The target is a CRISPR-associated protein (Cas_Csd1) from Streptomyces, or possibly one domain of it. Its site combines helical surface, where hydrophobic side chains lie among charged ones, with a proline-rich loop.

Target sequence: MTTTQPSPAHLCGQLYATLHTLRAIGKRDRQLANDSFLDRAKRHPGPQLREHLKKAGEHLLAARTRGPKHGQAADEVFRAIADFVPPNGRFPDYLDTKSQADFASGFHSQFGKYALTHDALFR

Starting 84-residue minibinder: MINLNKYTPDKINEILSKNGEYSPFKKQLKRVKKEIKEASKKKVSKKKMKEIAKILLVLIFIALLIDPNPLKDDYKELHKEVNE

Computed backbone of the complex, before any changes:
């Protein structure tokens, strides 16, 4: 166990950032970071994360079609999903207000890391 | 060292058959099957083995979202291998 013990909600936020980044690299689609999409995901992470996970393979293939730099970045981001999937295989269906803040913290922290690495590919 | 010996071509085909119509999933599983085969023929780094295992974990998790029961134990075991 690491010295950092992120909550399940924080991990969901990190996963959401990972799926957003993959979609942005693959399709130039940054909608998942819009306030309305983020608000929906942090309230109902289970349904939202499942929907976006089902599309992750599609976004990976789209990124590979865009070129080798996009494909390489998308491969890295796709693998990173493994770091944030829950051990019991289940997401929270609903988050209270405090857990929504944890989700948002996880999202912004993890997206910050991806932005440092892949900024040129988002635009 | 992460041990992927149980993920034989037959096991991967079993995973595919549970979600065989899911086209993007199928292509990624074919890549994993190829990489596991290559890893069995020559020594690969701990880092490369972890990368292969992470991809497989993601693909199993996505399959679990479609049909949660058949892959639950496989997921728990691999999650433990990758993250512990």
């Amino acid at each position: 166990m690491t010295t950092t013990q992120p909550s399940p909600a924080h991990l969901c936020g990190q996963l959401y950032a990972t799926l957003h980044t993959l979609r942005a690299i693959g399709k130039r689609d940054r909608q998942l970071a819009n306030d309305s999409f983020l608000d929906r995901a942090k309230r109902h992470p289970g349904p939202q994360l499942r929907e976006h996970l089902k599309k992750a393979g599609e976004h990976l293939l789209a990124a590979r079609t865009r070129g080798p730099k996009h494909g390489q970045a998308a491969d890295e981001v796709f693998r990173a999903i493994a770091d944030f999937v829950p051990p019991n295989g289940r997401f929270p269906d609903y988050l209270d207000t405090k857990s929504q803040a944890d989700f948002a913290s996880g999202f912004h922290s993890q997206f910050g890391k991806y932005a440092l690495t892949h900024d040129a590919l988002f635009r | 060292m992460i041990n992927l010996n149980k993920y034989t071509p037959d096991k991967i085909n079993e995973i595919l058959s549970k979600n065989g119509e899911y086209s993007p999933f199928k292509k990624q599983l074919k890549r994993v099957k190829k990489e596991i085969k290559e890893a069995s023929k020559k020594k690969v780094s701990k880092k490369k083995m972890k990368e292969i295992a992470k991809i497989l974990l993601v693909l199993i998790f996505i399959a679990l979202l479609i049909d949660p029961n058949p892959l639950k134990d496989d997921y728990k075991e691999l999650h433990k291998e990758v993250n512990e």

All structures and binding effects here are computed, and experiments might show otherwise. Each candidate is made from, and compared with, the best design so far, called the parent sequence.

## Candidate 1

K54G and V58I alter binder helix 3, where Lys54 forms a salt bridge with target Asp83, and Val58 rests against target Phe78, Ile81 and Ala82. The pair is predicted to weaken binding greatly. Gly54 makes no lasting contact, Ile58 meets target Phe78 and Arg79, and the binder shifts. The lost charge pair or the added bulk could be responsible.

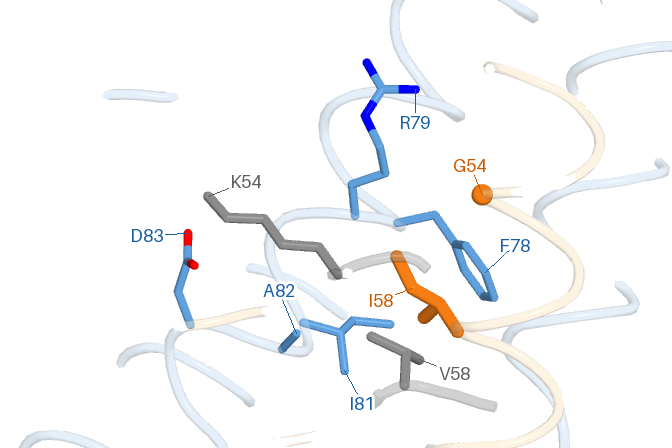
V58I and K54G near target Phe78, Ala82 and Asp83, with old side chains gray, new ones orange and target residues blue. The close-ups each come from a single predicted structure, whose polar contacts are dashed; the text counts only contacts that most of the models share.

## Candidate 2

L59I changes a contact with target Phe78, and Y75M replaces a ring that lies along the target loop, hydrogen-bonding to its Pro86 backbone. When both are introduced, predicted binding declines. Ile59 keeps its contact while Met75 only grazes the loop, so the missing ring is the likelier cause.

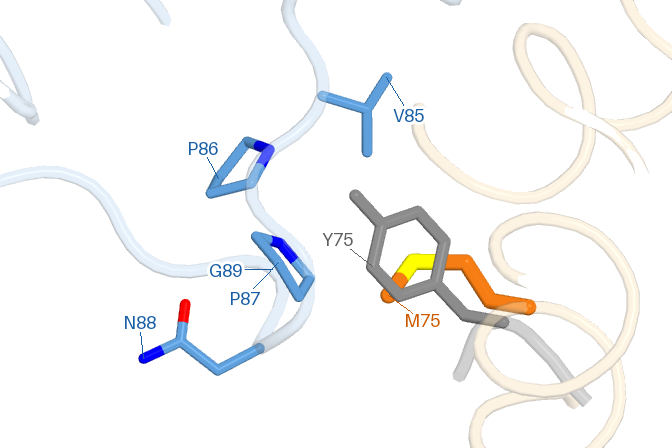
Y75M beside target Val85 through Gly89.

## Candidate 3

I55L, V58M and L65A replace residues touching, respectively, target Arg79, the target's Phe78 patch, and target Arg50 and Leu53. Together they give a severely compromised predicted affinity. Leu55 hardly reaches its partner, and Ala65 makes only a backbone hydrogen bond. Met58 retains valine's neighbors but may crowd them.

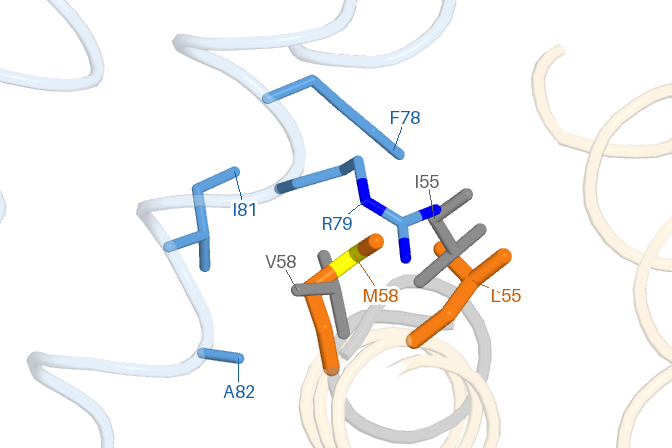
V58M and I55L with target Phe78, Arg79, Ile81 and Ala82.

## Candidate 4

R31D and K54Y replace the binder's salt-bridge partners for target Asp75 and Asp83. In silico, they should lower affinity sharply. No reliable binding arrangement emerges, so new contacts cannot be assigned. Removing two positive charges that face aspartates, while adding a negative one, plausibly spoils the electrostatic match.

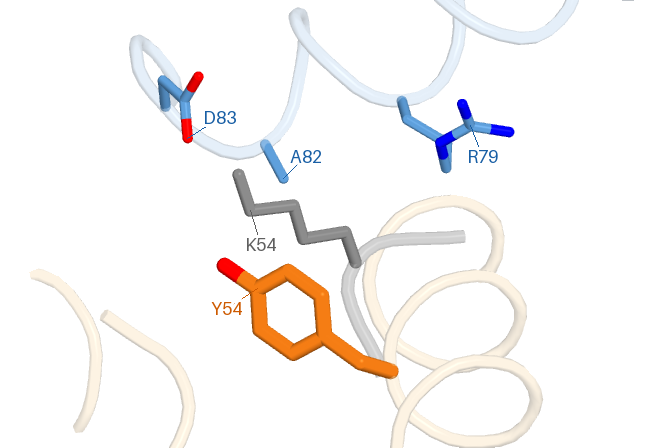
K54Y overlaid on the parent's pose, near target Arg79, Ala82 and Asp83.

## Candidate 5

P24G and Q28E alter binder helix 2, where Pro24 touches target Gly57 and Glu58, and Gln28 touches target Leu60. H79Y replaces a helix 4 histidine hydrogen-bonded to the target Val85 backbone. Predicted association is favored, and this becomes the parent sequence. Glu28 pairs with target Arg64, Tyr79 loses the hydrogen bond, and Gly24 only skims the surface. The new salt bridge could help, as could freeing the helix from proline.

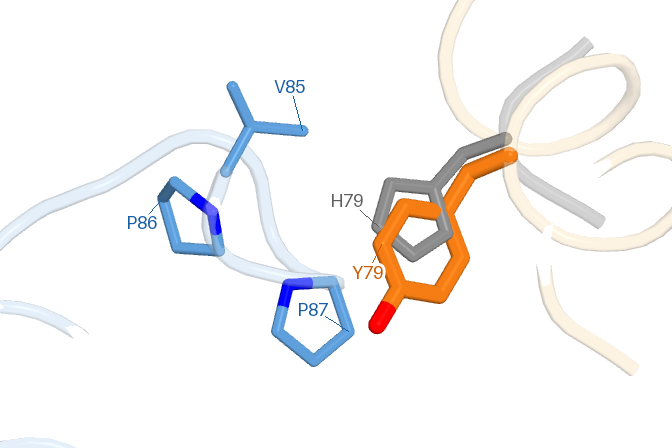
H79Y beside target Val85, Pro86 and Pro87.

## Candidate 6

E28Q and Y79H undo two of those swaps, at residues contacting target Leu60 and Arg64, and target Val85 and Pro87. The expectation is stronger binding, and the candidate is carried forward. Gln28 hydrogen-bonds to target Arg64, His79 regains its backbone bond, and binder Arg31 again pairs with target Asp75, all plausible contributors. Only P24G now differs from the start, which isolates its predicted benefit.

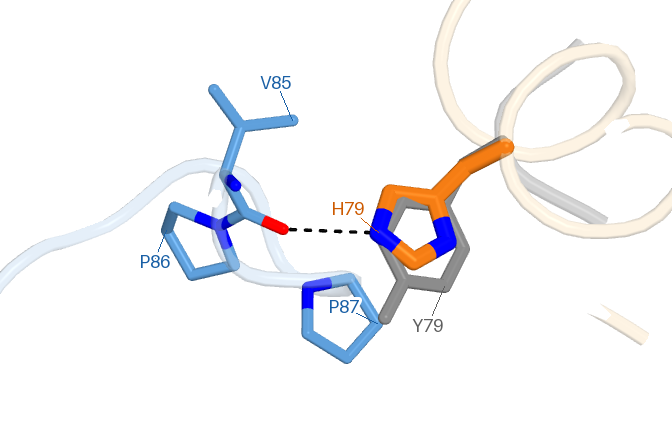
Y79H beside target Val85, Pro86 and Pro87.

## Candidate 7

F25W enlarges a ring touching target Lys54, Ala56, Gly57 and Phe78. K54D reverses the binder charge facing target Asp83, and L57K replaces a leucine against target Ala82 and Val85. With these swaps, computed binding declines steeply. The binder shifts, Trp25 has no stable contact, Asp54 meets target Arg79, and Lys57 nearly disengages. Both crowding and mismatched charge may contribute.

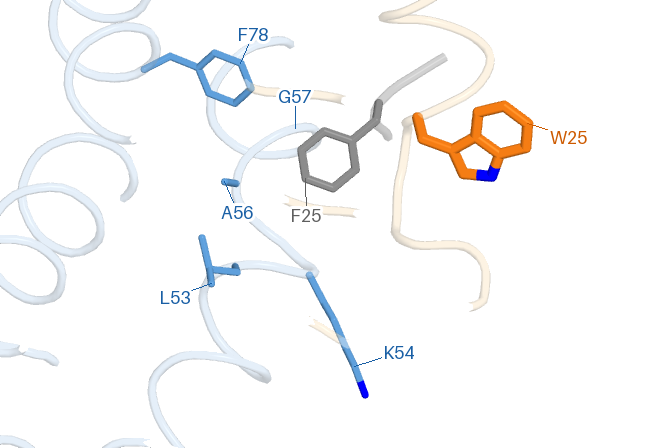
F25W with target Lys54, Ala56, Gly57 and Phe78.

## Candidate 8

R31K, I55S and H79Y change the partners of target Asp75, Arg79 and Val85, respectively. Predicted affinity is conserved, and the parent sequence stays. Lys31 keeps the salt bridge, suggesting that either positive side chain serves. Ser55 makes little contact, and Tyr79 lies against the loop without a hydrogen bond.

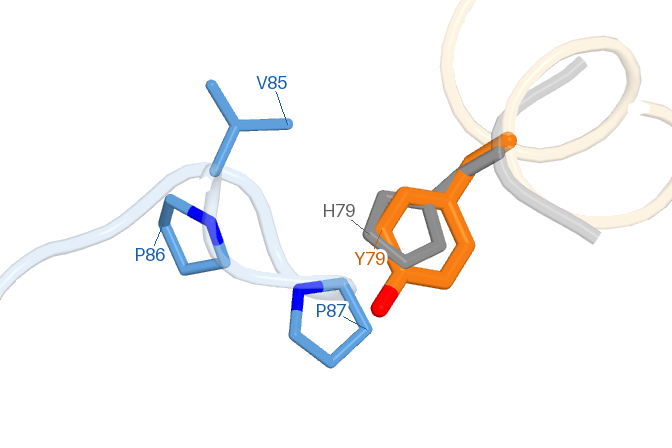
H79Y against target Val85 through Pro87.

## Candidate 9

T8D changes a binder loop residue with no lasting target contact, and I55S shortens the side chain against target Arg79. Modelled association is favored over the parent sequence, and both swaps are kept. Asp8 stays off the interface and Ser55 only brushes target Phe78 and Arg79, so the contacts do not explain the gain.

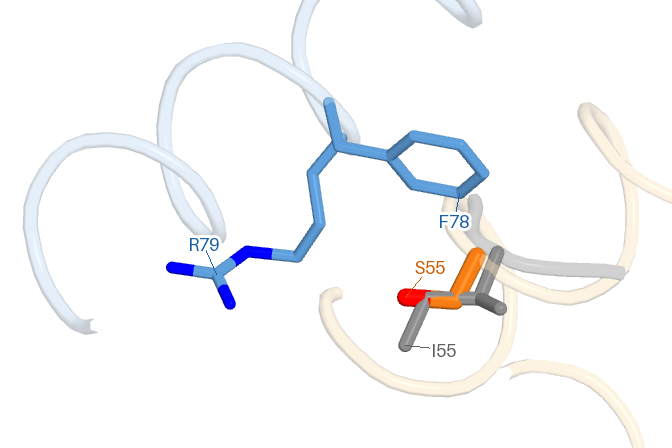
I55S near target Phe78 and Arg79.

## Candidate 10

Y75F and H79R replace the residues hydrogen-bonded to the target backbone at Pro86 and Val85. The prediction is essentially unchanged binding, and neither is kept. Phe75 still touches target Val85 and Gly89, and Arg79 of the binder touches target Pro87. The two bonds seem dispensable, although a new salt bridge from binder Glu51 to target Arg79 may compensate.

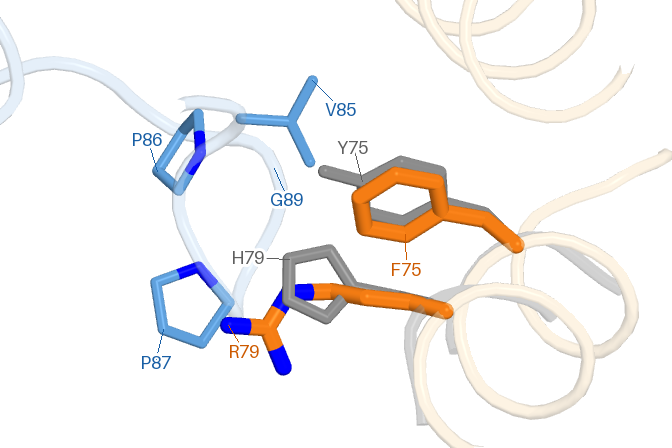
Y75F and H79R with target Val85, Pro86, Pro87 and Gly89.

## Candidate 11

Q28E and H79Y replace hydrogen-bond partners of target Arg64 and Val85. When they enter the parent sequence, predicted binding holds steady, and they are not retained. Glu28 gains a salt bridge to target Arg64 while binder Arg31 loses its own, perhaps an even trade. The preference for glutamine and histidine in candidate 6 thus appears to depend on context.

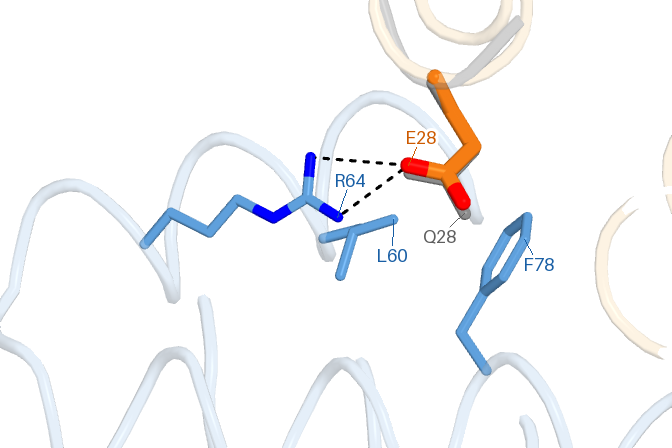
Q28E with target Leu60, Arg64 and Phe78.

## Candidate 12

K54F removes the charge facing target Asp83, S55A changes a light contact with target Arg79, and F61I replaces a ring against target Val85, Pro86, Gly89 and Phe91. The resulting computed affinity is heavily compromised. Phe54 and Ala55 both touch target Arg79, but the salt bridge is gone, and Ile61 reaches only target Val85. Either loss could matter.

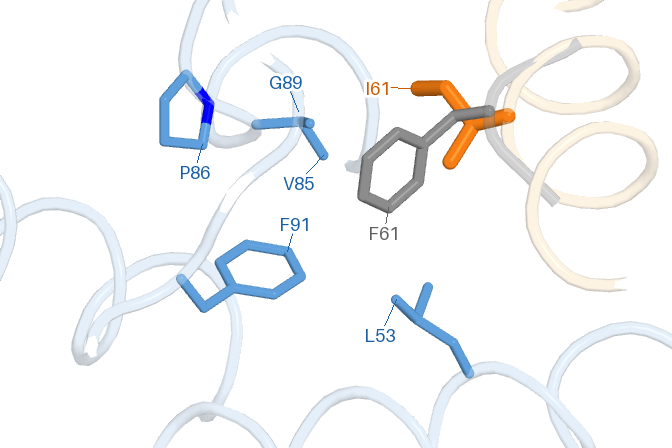
F61I with target Val85, Pro86, Gly89 and Phe91.

## Candidate 13

F61I replaces the same loop-facing ring, now alongside K76S, at a lysine that grazes target Pro87. In silico, these should not appreciably alter affinity, and the parent sequence stands. Ser76 remains peripheral, and Ile61 again touches only target Val85. This points toward K54F as the main liability in candidate 12.

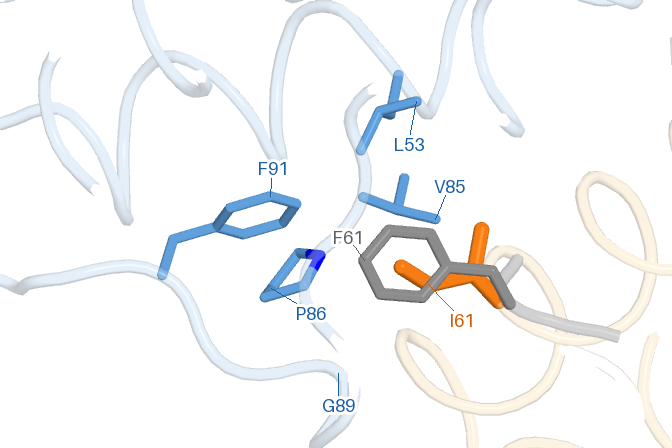
F61I near target Leu53, Val85 and Phe91.

## Candidate 14

Y22D removes a ring against target Lys54, Q28M replaces the hydrogen-bond partner of target Arg64, and S55F enlarges a residue skimming target Phe78 and Arg79. Predicted association is disfavored relative to the parent sequence. Met28 and Phe55 both contact target Leu60 and Phe78, but Asp22 disengages and binder Glu21 loses its salt bridge to target Lys54. The extra hydrophobic contact apparently fails to offset the losses.

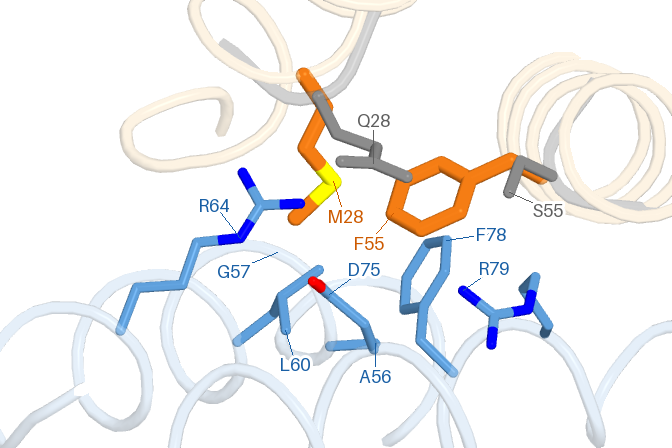
Q28M and S55F with target Leu60, Arg64, Phe78 and Arg79.

## Candidate 15

V58M lengthens the residue on target Phe78, Ile81 and Ala82, and H79A trims the one on target Val85 and Pro87. Much weaker binding is expected. Met58 keeps the same neighbors, while Ala79 loses contact. Methionine also featured in candidate 3, which suggests a poor fit, though the missing loop contact may contribute.

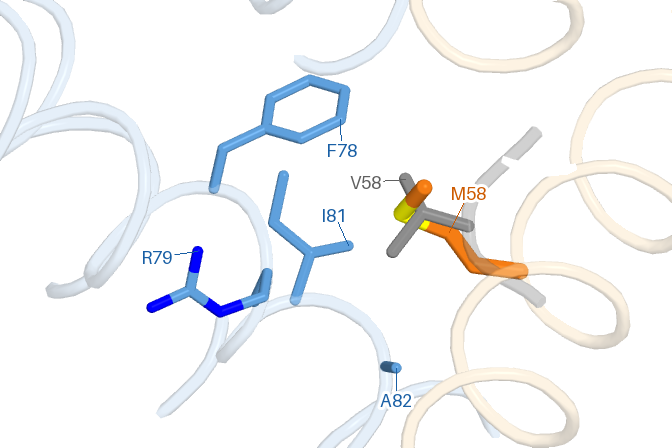
V58M against target Phe78, Ile81 and Ala82.

## Candidate 16

K27E and Q28E place acids where the binder meets target Leu61 and Arg64. With both introduced, modelled binding holds steady, and the parent sequence remains. Glu27 still touches the leucine, so that contact seems indifferent to charge. Glu28 again gains a salt bridge as binder Arg31 loses one.

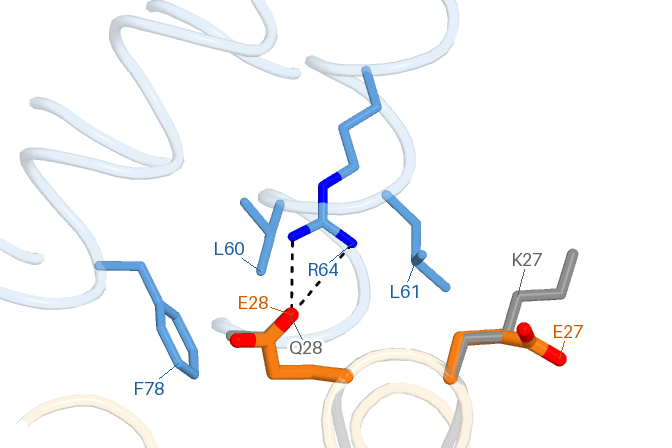
Q28E and K27E with target Leu60, Leu61 and Arg64.

## Candidate 17

R31K, F61Y and L65M alter residues facing, respectively, target Asp75, the target loop, and target Arg50 and Leu53. They give a conserved predicted affinity and are not carried forward. Lys31 and Met65 keep those partners, and Tyr61 adds a hydrogen bond to the target Gly89 backbone. Their similar chemistry probably accounts for the tolerance.

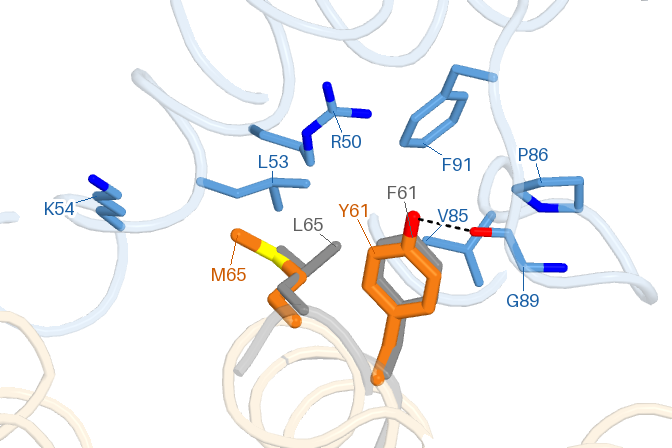
F61Y and L65M with target Arg50, Leu53, Gly89 and Phe91.

## Candidate 18

G24A and S55E enlarge residues that lightly touch target Gly57 and Arg79, respectively, while F61L replaces the ring against the target loop. In silico, affinity should stay about the same, and the parent sequence is retained. Ala24 makes fuller contact, Glu55 pairs with target Arg79, and Leu61 touches target Leu53 and Val85. These gains may balance the reduced loop coverage.

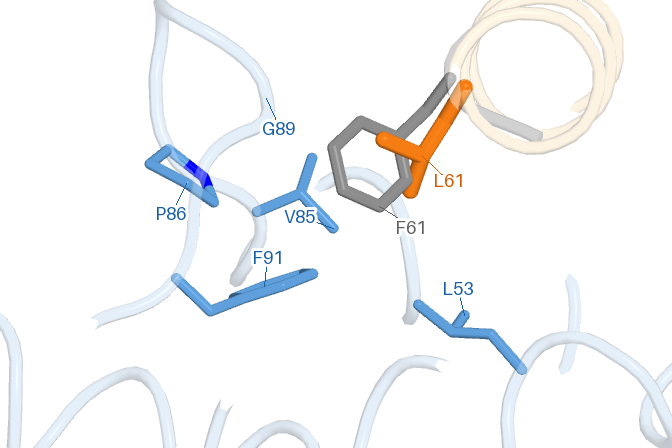
F61L near target Leu53, Val85 and Phe91.

## Candidate 19

F25Y and V58F enlarge two binder residues that both touch target Phe78. Computed association is strongly disfavored. Tyr25 hydrogen-bonds to the target Leu53 backbone, and Phe58 reaches that same leucine, but binder residues 57, 58 and 83 all lose contact with target Ala82. A ring in place of valine may push helix 3 away.

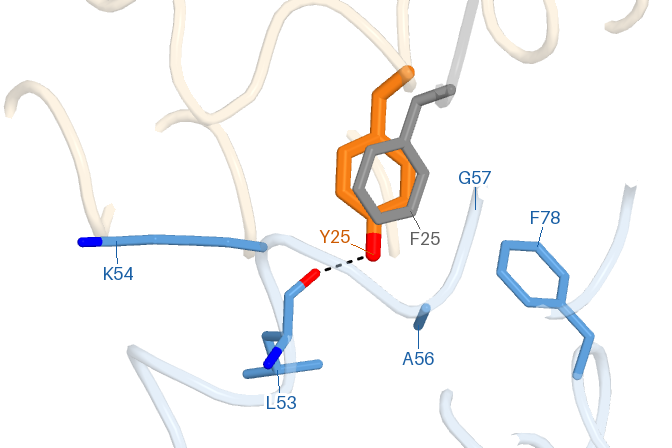
F25Y with target Leu53, Gly57 and Phe78.

## What the predictions favor

The best design is candidate 9, which carries T8D, P24G and I55S and is predicted to bind far better than the start.

Final sequence: MINLNKYDPDKINEILSKNGEYSGFKKQLKRVKKEIKEASKKKVSKKKMKEIAKSLLVLIFIALLIDPNPLKDDYKELHKEVNE

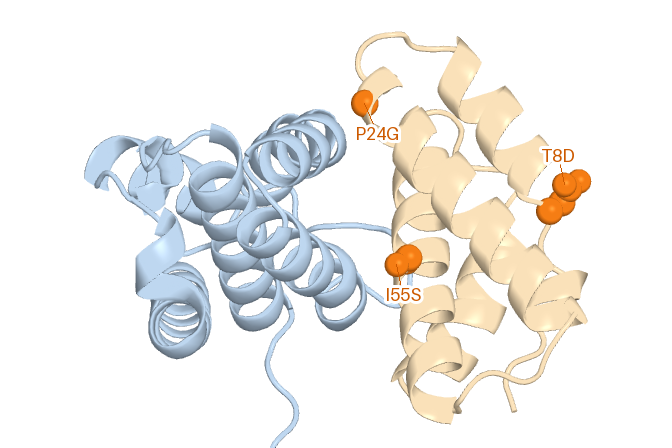
The final complex, with the target pale blue, the binder pale orange and side chains that differ from the start as orange spheres.

The predictions favor a compact valine at binder position 58, against target Phe78, Ile81 and Ala82, and a lysine at binder position 54, facing target Asp83. Every candidate changing either fares far worse, although none changes them alone. Nearby, binder Phe25 and Leu57 supply hydrophobic contact, and binder Glu21 and Tyr22 engage target Lys54.

Glycine is favored over proline at binder position 24. Position 28 accepts glutamine or glutamate toward target Arg64, position 31 accepts arginine or lysine toward target Asp75, and serine suffices at 55. Binder positions facing the target loop are more forgiving: an aromatic or branched hydrophobic residue at 61, an aromatic ring at 75, and histidine, tyrosine or arginine at 79.

On the evidence of combined swaps, the predictions argue against extra bulk at binder positions 25 and 58, losing the positive charges at 31 and 54, removing the rings at 22 and 75, and trimming 79 to alanine.